The starting design was a 94-residue helical minibinder directed at a PucR family transcriptional regulator from Actinomadura. All structures and binding effects described here were computed, not measured.

Target sequence: MQPTLDQFLTDRLDEITAEVAGEIAERVPAYTHLSPREILALVRDALAAYTGARETGTVLDAFRALGASEARAGQDVRHFESALRTGARVLIRRTAGAAARLYPPTAEYITVMEQAFSAEGRIVQAAVEGHHRAGRRDGTRRLPTLVSEN

Starting binder: NKLKELIEVIMEKLEEFGINVEEFMKFYGLGGYEGIESDEELPKYIIDWLYDIKTLYDYLYENPDDYDVDFEAFKEFIDDALIEFARLVREADS

Predicted complex (target, then binder):
């Protein structure tokens, strides 16, 4: 019995999460906010969207909340976005490799990868948007920061 | 070895589409491809490159007035590279 793409990736969730955490620590050392448990939960949600096991829209609130939390912690949006892209590369790589084992290398494989790329793009967009919105809603922020040049 | 050949094909195709490979690597931030020291790391870099290339394609597609790009050829190249990657992965496992 051949596993689904979702089952294949979920069976390796701890390994994939460790790889994401390790890559972020190596490539974005300024980004220090998330615990391994938090990374695991986000990786699980992202992979469910990449594979189509969950509709992508259902996971976006978690990533908006992540962005908002990072903004409130004062994390630079550039380091946050770099960490997001670092994680996404690992997840796309793992998905591409898993799909290569489960689907013939034809248009069928391309359809699978298009879902993963689409989900990835929407997730990153939601996370960055959450970061921007929380920066605007923080009660300690100055109103004129949008137009100030100083 | 075959994965290194795919990387070279990708670089040649980017240049055929008018994309400066050195500038592309600089702006999309996957520096370290020049320092690849083992064949087991190659699939990582191929997919990382394809991810960035797909991101560039999407940007150009959404902003077509600024660029004269053959999107059909570009999309076909991305798809062909993904399929070849999948073939190489399956071949390595057999």

The binder lay against the target through its third and fourth helices. On helix 3, Asp48 and Asp52 formed salt bridges with target Arg93 and Arg89, and Tyr51 hydrogen-bonded to target Glu120. On helix 4, Leu82, Ile83 and Ala86 covered a largely nonpolar patch that included target Ala100, Pro105, Tyr109 and Ile110. This design served as the first lead.

## Step 1: A86F

For the A86F variant, predicted binding deteriorated sharply. Binder Ala86 had nestled against target Ala100, Pro105 and Tyr109. The phenyl ring also reached target Pro104, but neighbouring binder residues Ile83 and Phe85 lost contacts, suggesting that its bulk wedged the surfaces apart.

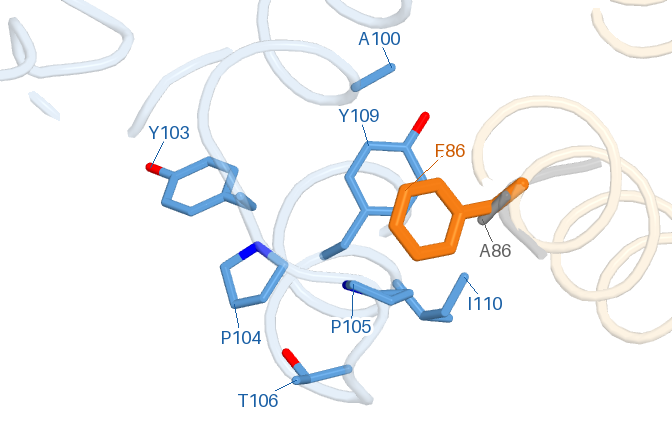
A86F near target Ala100, Pro105 and Tyr109, with the old binder overlaid on the new pose, the old side chain gray, the new one orange and target residues blue. Only one of the repeated predictions is pictured each time, with dashes for its possible hydrogen bonds; the text counts only contacts that most of the models share.

## Step 2: L30A+K75M

L30A+K75M was about equivalent to the current lead in modelled affinity. Binder loop position 30 had no stable partner before or after. Methionine removed the salt bridge from binder Lys75 to target Glu114, which was apparently dispensable or offset by a new hydrogen bond from binder Tyr51 to target Arg85.

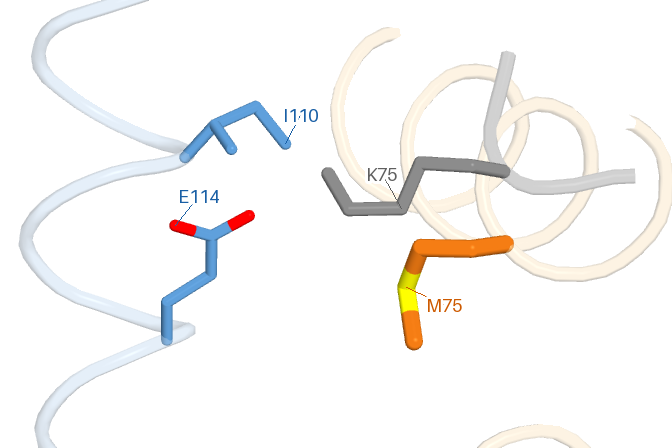
K75M beside target Ile110 and Glu114.

## Step 3: L82M+R87L

Predicted affinity after L82M+R87L was essentially unchanged. Binder Leu82 had touched target Ile110, whereas methionine reached target Tyr109, Met113 and Phe117, exchanging one hydrophobic surface for another. Leucine at binder position 87 rested on target Pro105 as arginine had, so the charge seemed unnecessary.

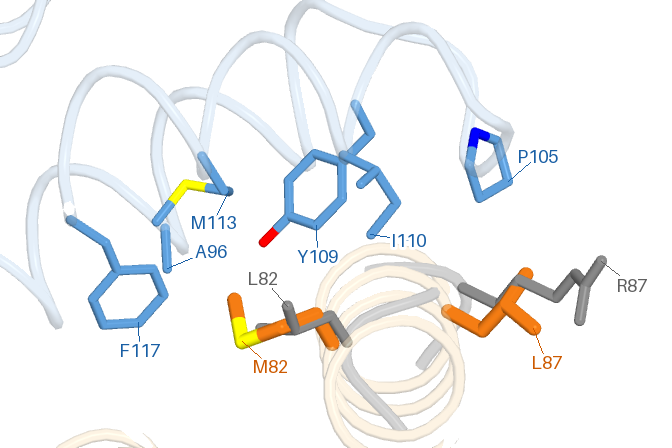
L82M+R87L among target Pro105, Tyr109, Ile110, Met113 and Phe117.

## Step 4: Y28N

Compared with the current lead, the binder carrying Y28N showed no clear change in computed affinity. Tyrosine at this helix 2 position had only grazed target Arg89, and asparagine only grazed target Arg85, consistent with a peripheral role.

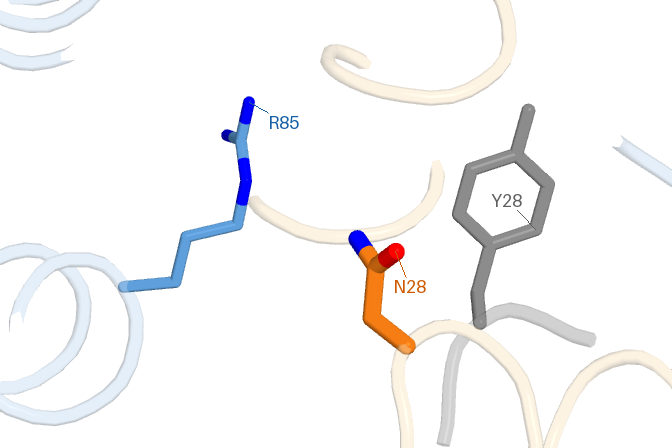
Y28N beside target Arg85.

## Step 5: I47V+I83Y

Introduced into the current lead, I47V+I83Y was predicted to loosen binding. Valine retained the contacts with target Ile92, Arg93 and Ala96. Tyrosine stayed on target Pro105 and Thr106, but both it and binder Leu82 lost target Ile110. Poorer helix 4 packing was a plausible cause, although the mutations were not tested separately.

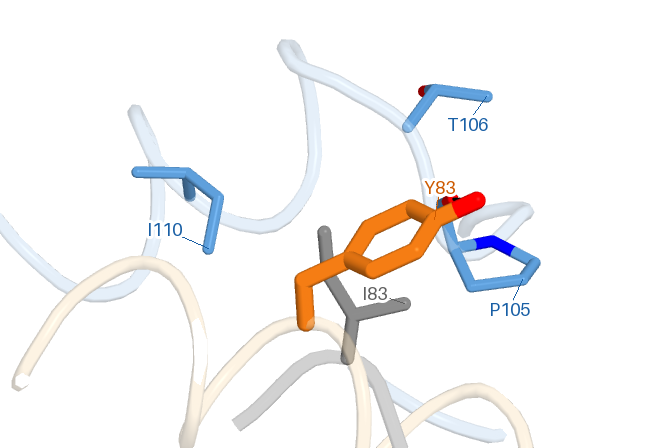
I83Y with target Pro105, Thr106 and Ile110.

## Step 6: D79E

For the D79E variant, binding was expected to persist largely unchanged. Either acid on helix 4 leaned against target Ile110 and sat near target Glu114, so the extra methylene left the like charges close together.

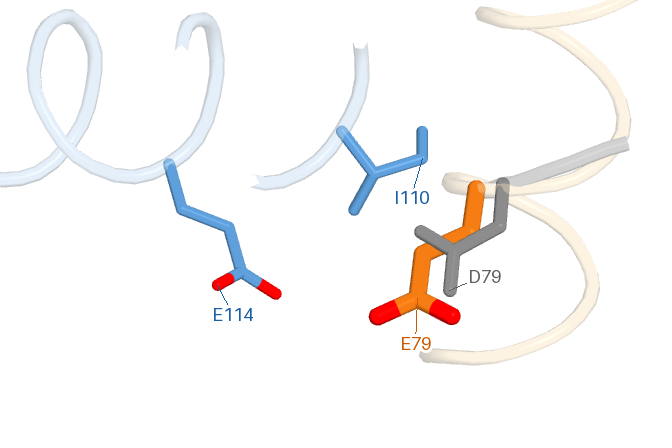
D79E near target Ile110 and Glu114.

## Step 7: K44Q+R90Y

K44Q+R90Y roughly matched the current lead in predicted binding. Glutamine remained against target Arg93, removing a like-charge pairing but also a salt bridge to target Glu23, changes that may have cancelled. Tyrosine gave up binder Arg90's packing and its hydrogen bonds to the backbone of target Ala100 and Tyr103, with no evident net cost.

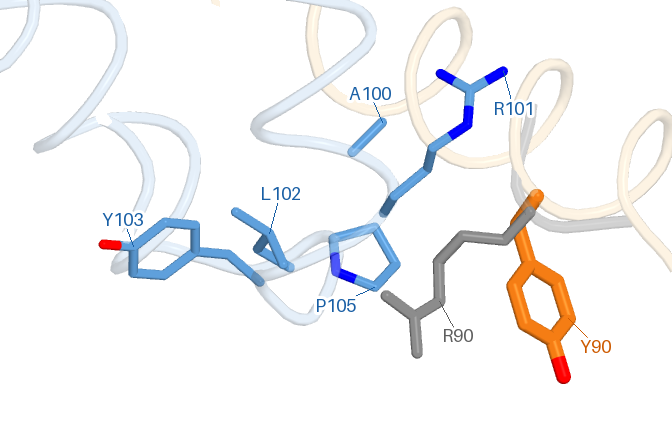
R90Y near target Ala100, Tyr103 and Pro105.

## Step 8: L82H

Modelled affinity after L82H was reduced. The binder side chain left target Ile110 for target Tyr109 and Phe117. Methionine had made a similar move without apparent penalty, so the more polar, less flexible imidazole probably suited this hydrophobic patch poorly.

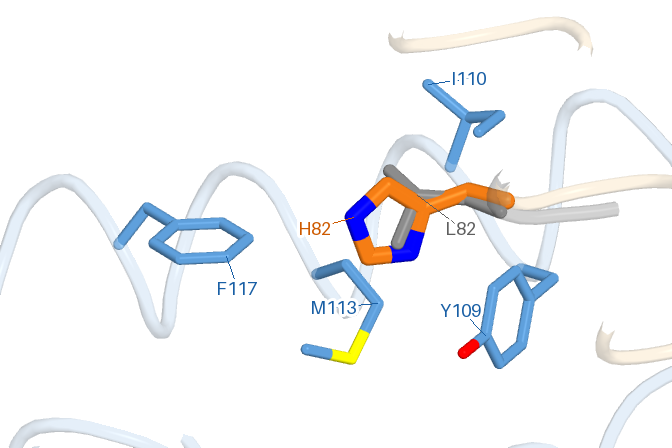
L82H among target Tyr109, Ile110, Met113 and Phe117.

## Step 9: Y28K

Relative to the current lead, the Y28K binder showed about the same predicted affinity. Lysine lost the glancing contact with target Arg89 and found no lasting replacement, again suggesting that this side chain contributed little.

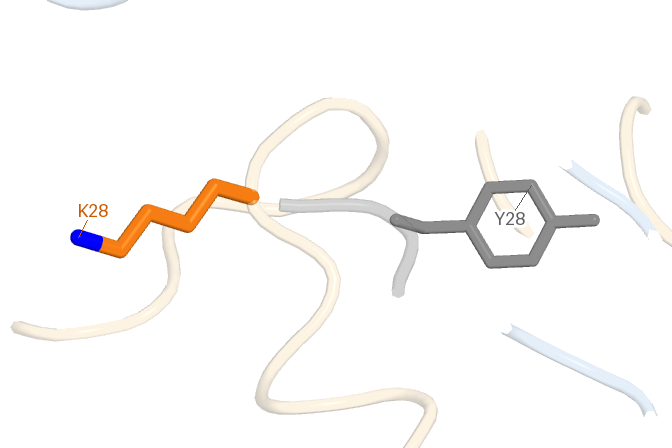
Y28K, with the old binder overlaid on the new pose and no target residue near enough to draw.

## Step 10: I47D+V89T

Built into the current lead, I47D+V89T loosened modelled binding. Aspartate kept target Arg93 but lost target Ile92 and Ala96, while threonine lost target Arg101 and merely brushed target Ala100. Polar groups may have been unwelcome on these partly nonpolar surfaces, though neither mutation was isolated. New contacts elsewhere with target Leu143 and Leu146 did not make up the difference.

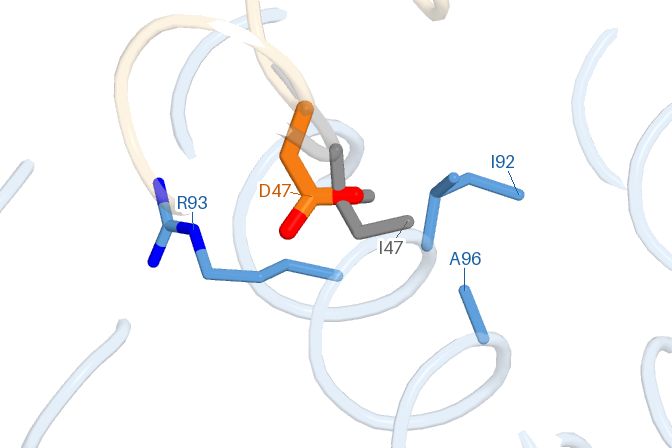
I47D with target Ile92, Arg93 and Ala96.

## Step 11: K54R

For the K54R variant, predicted binding improved. Like lysine, arginine on helix 3 lay against target Phe117, but it added a salt bridge to target Glu114, probably through the longer reach of its guanidinium group. This variant replaced the starting design as the current lead.

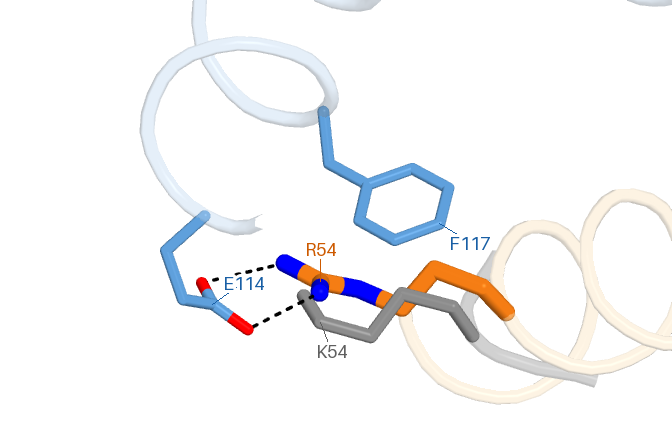
K54R beside target Glu114 and Phe117.

## Step 12: R54M+I83F

Against the current lead, R54M+I83F was far weaker in computed binding. Methionine kept target Phe117 but could not pair with target Glu114. Phenylalanine retained isoleucine's partners, yet binder Ala86 and Arg90 no longer packed against target Ala100. Both the lost charge and the aromatic bulk could have contributed. The lead kept Arg54 and Ile83.

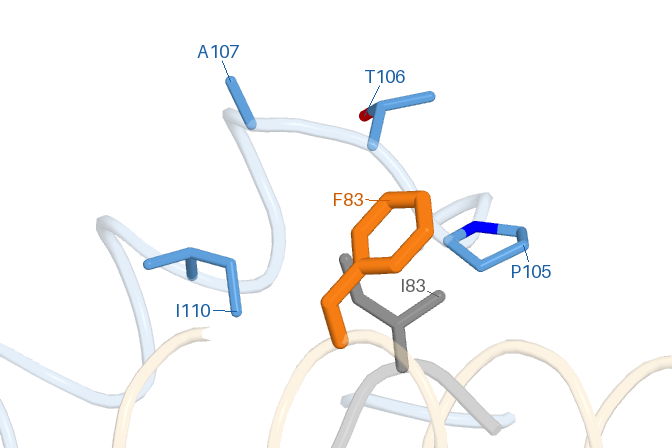
I83F with target Pro105, Thr106, Ala107 and Ile110.

## Step 13: F71L+F85Y

Predicted affinity after F71L+F85Y was improved. On helix 4, position 71 had no persistent target contact in either form, and Tyr85 sat on target Ala96 as phenylalanine had. Binder Arg90 even lost some packing, so the contacts did not explain the gain. Both mutations joined K54R in the current lead.

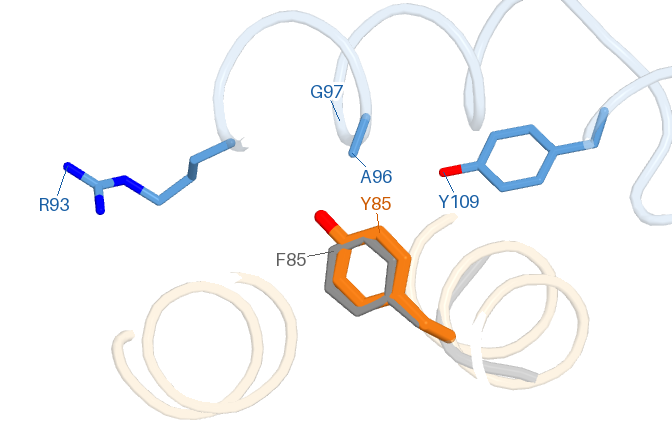
F85Y near target Arg93, Ala96, Gly97 and Tyr109.

## Step 14: D52P+R87M

Compared with the current lead, the binder carrying D52P+R87M showed a loss of modelled affinity. Proline removed the salt bridge to target Arg89 and, lacking a backbone amide hydrogen, may have distorted helix 3. Methionine still touched target Pro105, as arginine and leucine had, making D52P the likelier but unproven cause.

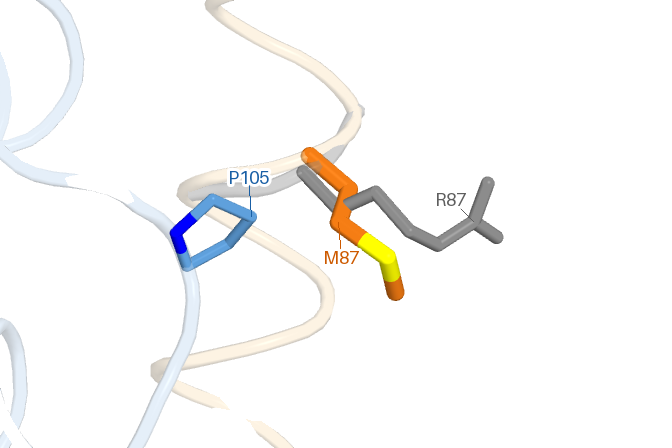
R87M beside target Pro105.

## Step 15: I47A+D68N

Introduced into the current lead, I47A+D68N was predicted to tighten binding. Alanine kept target Arg93 but lost target Ala96. In a binder loop, Asn68 met target Asn150, where aspartate had lacked a stable partner. Binder Gly18 and Asn20 also gained backbone hydrogen bonds with target Ser148 and Leu146, respectively. Engagement of this C-terminal stretch may explain the gain, though neither mutation could be credited alone. Both were retained.

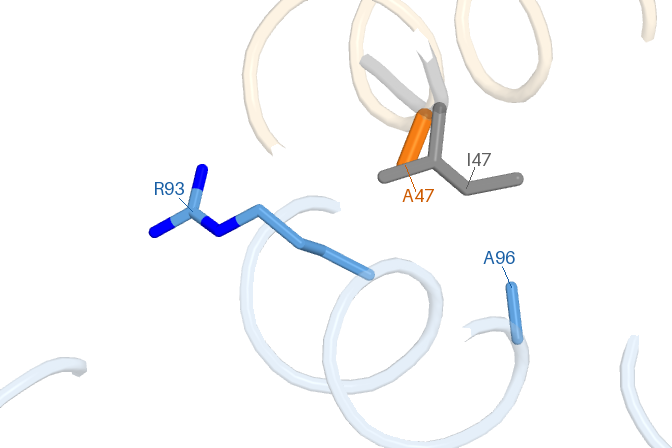
I47A with target Arg93 and Ala96.

## Overall result and target preferences

The best design carried I47A+K54R+D68N+F71L+F85Y and was predicted to bind far better than the start.

Final binder: NKLKELIEVIMEKLEEFGINVEEFMKFYGLGGYEGIESDEELPKYIADWLYDIRTLYDYLYENPDDYNVDLEAFKEFIDDALIEYARLVREADS

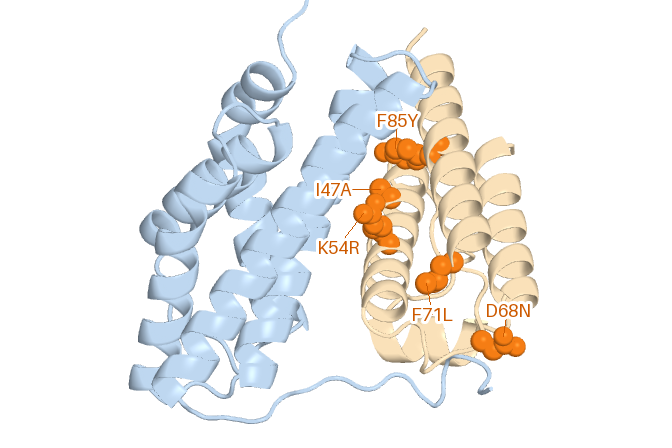
The final complex, with the target pale blue, the binder pale orange and side chains that differ from the start as orange spheres.

On binder helix 3, the predictions favored charges complementary to the target: acids at 48 and 52 facing target Arg93 and Arg89, and arginine at 54 reaching target Glu114 while lying on target Phe117. Of these, only Arg54 was supported by a single mutation. Binder Tyr51 supplied aromatic packing and a hydrogen bond but was never varied, and position 47 could be as small as alanine.

On helix 4, they favored a close nonpolar fit around target Ala100, Pro105, Tyr109 and Ile110, with leucine or methionine at binder position 82, isoleucine at 83, alanine at 86 and valine at 89. Binder Leu71 and Tyr85 were favored as a pair, as were Ala47 and Asn68, the latter pair accompanied by backbone bonding to the target's C-terminal stretch. Binder positions 28, 30, 44, 75, 79, 87 and 90 appeared more tolerant.

The clearest features to avoid were a bulky ring at binder position 86 and histidine at 82. Paired mutations also argued, less directly, against aromatics at 83, proline at 52, loss of the positive charge at 54, and aspartate at 47 combined with threonine at 89.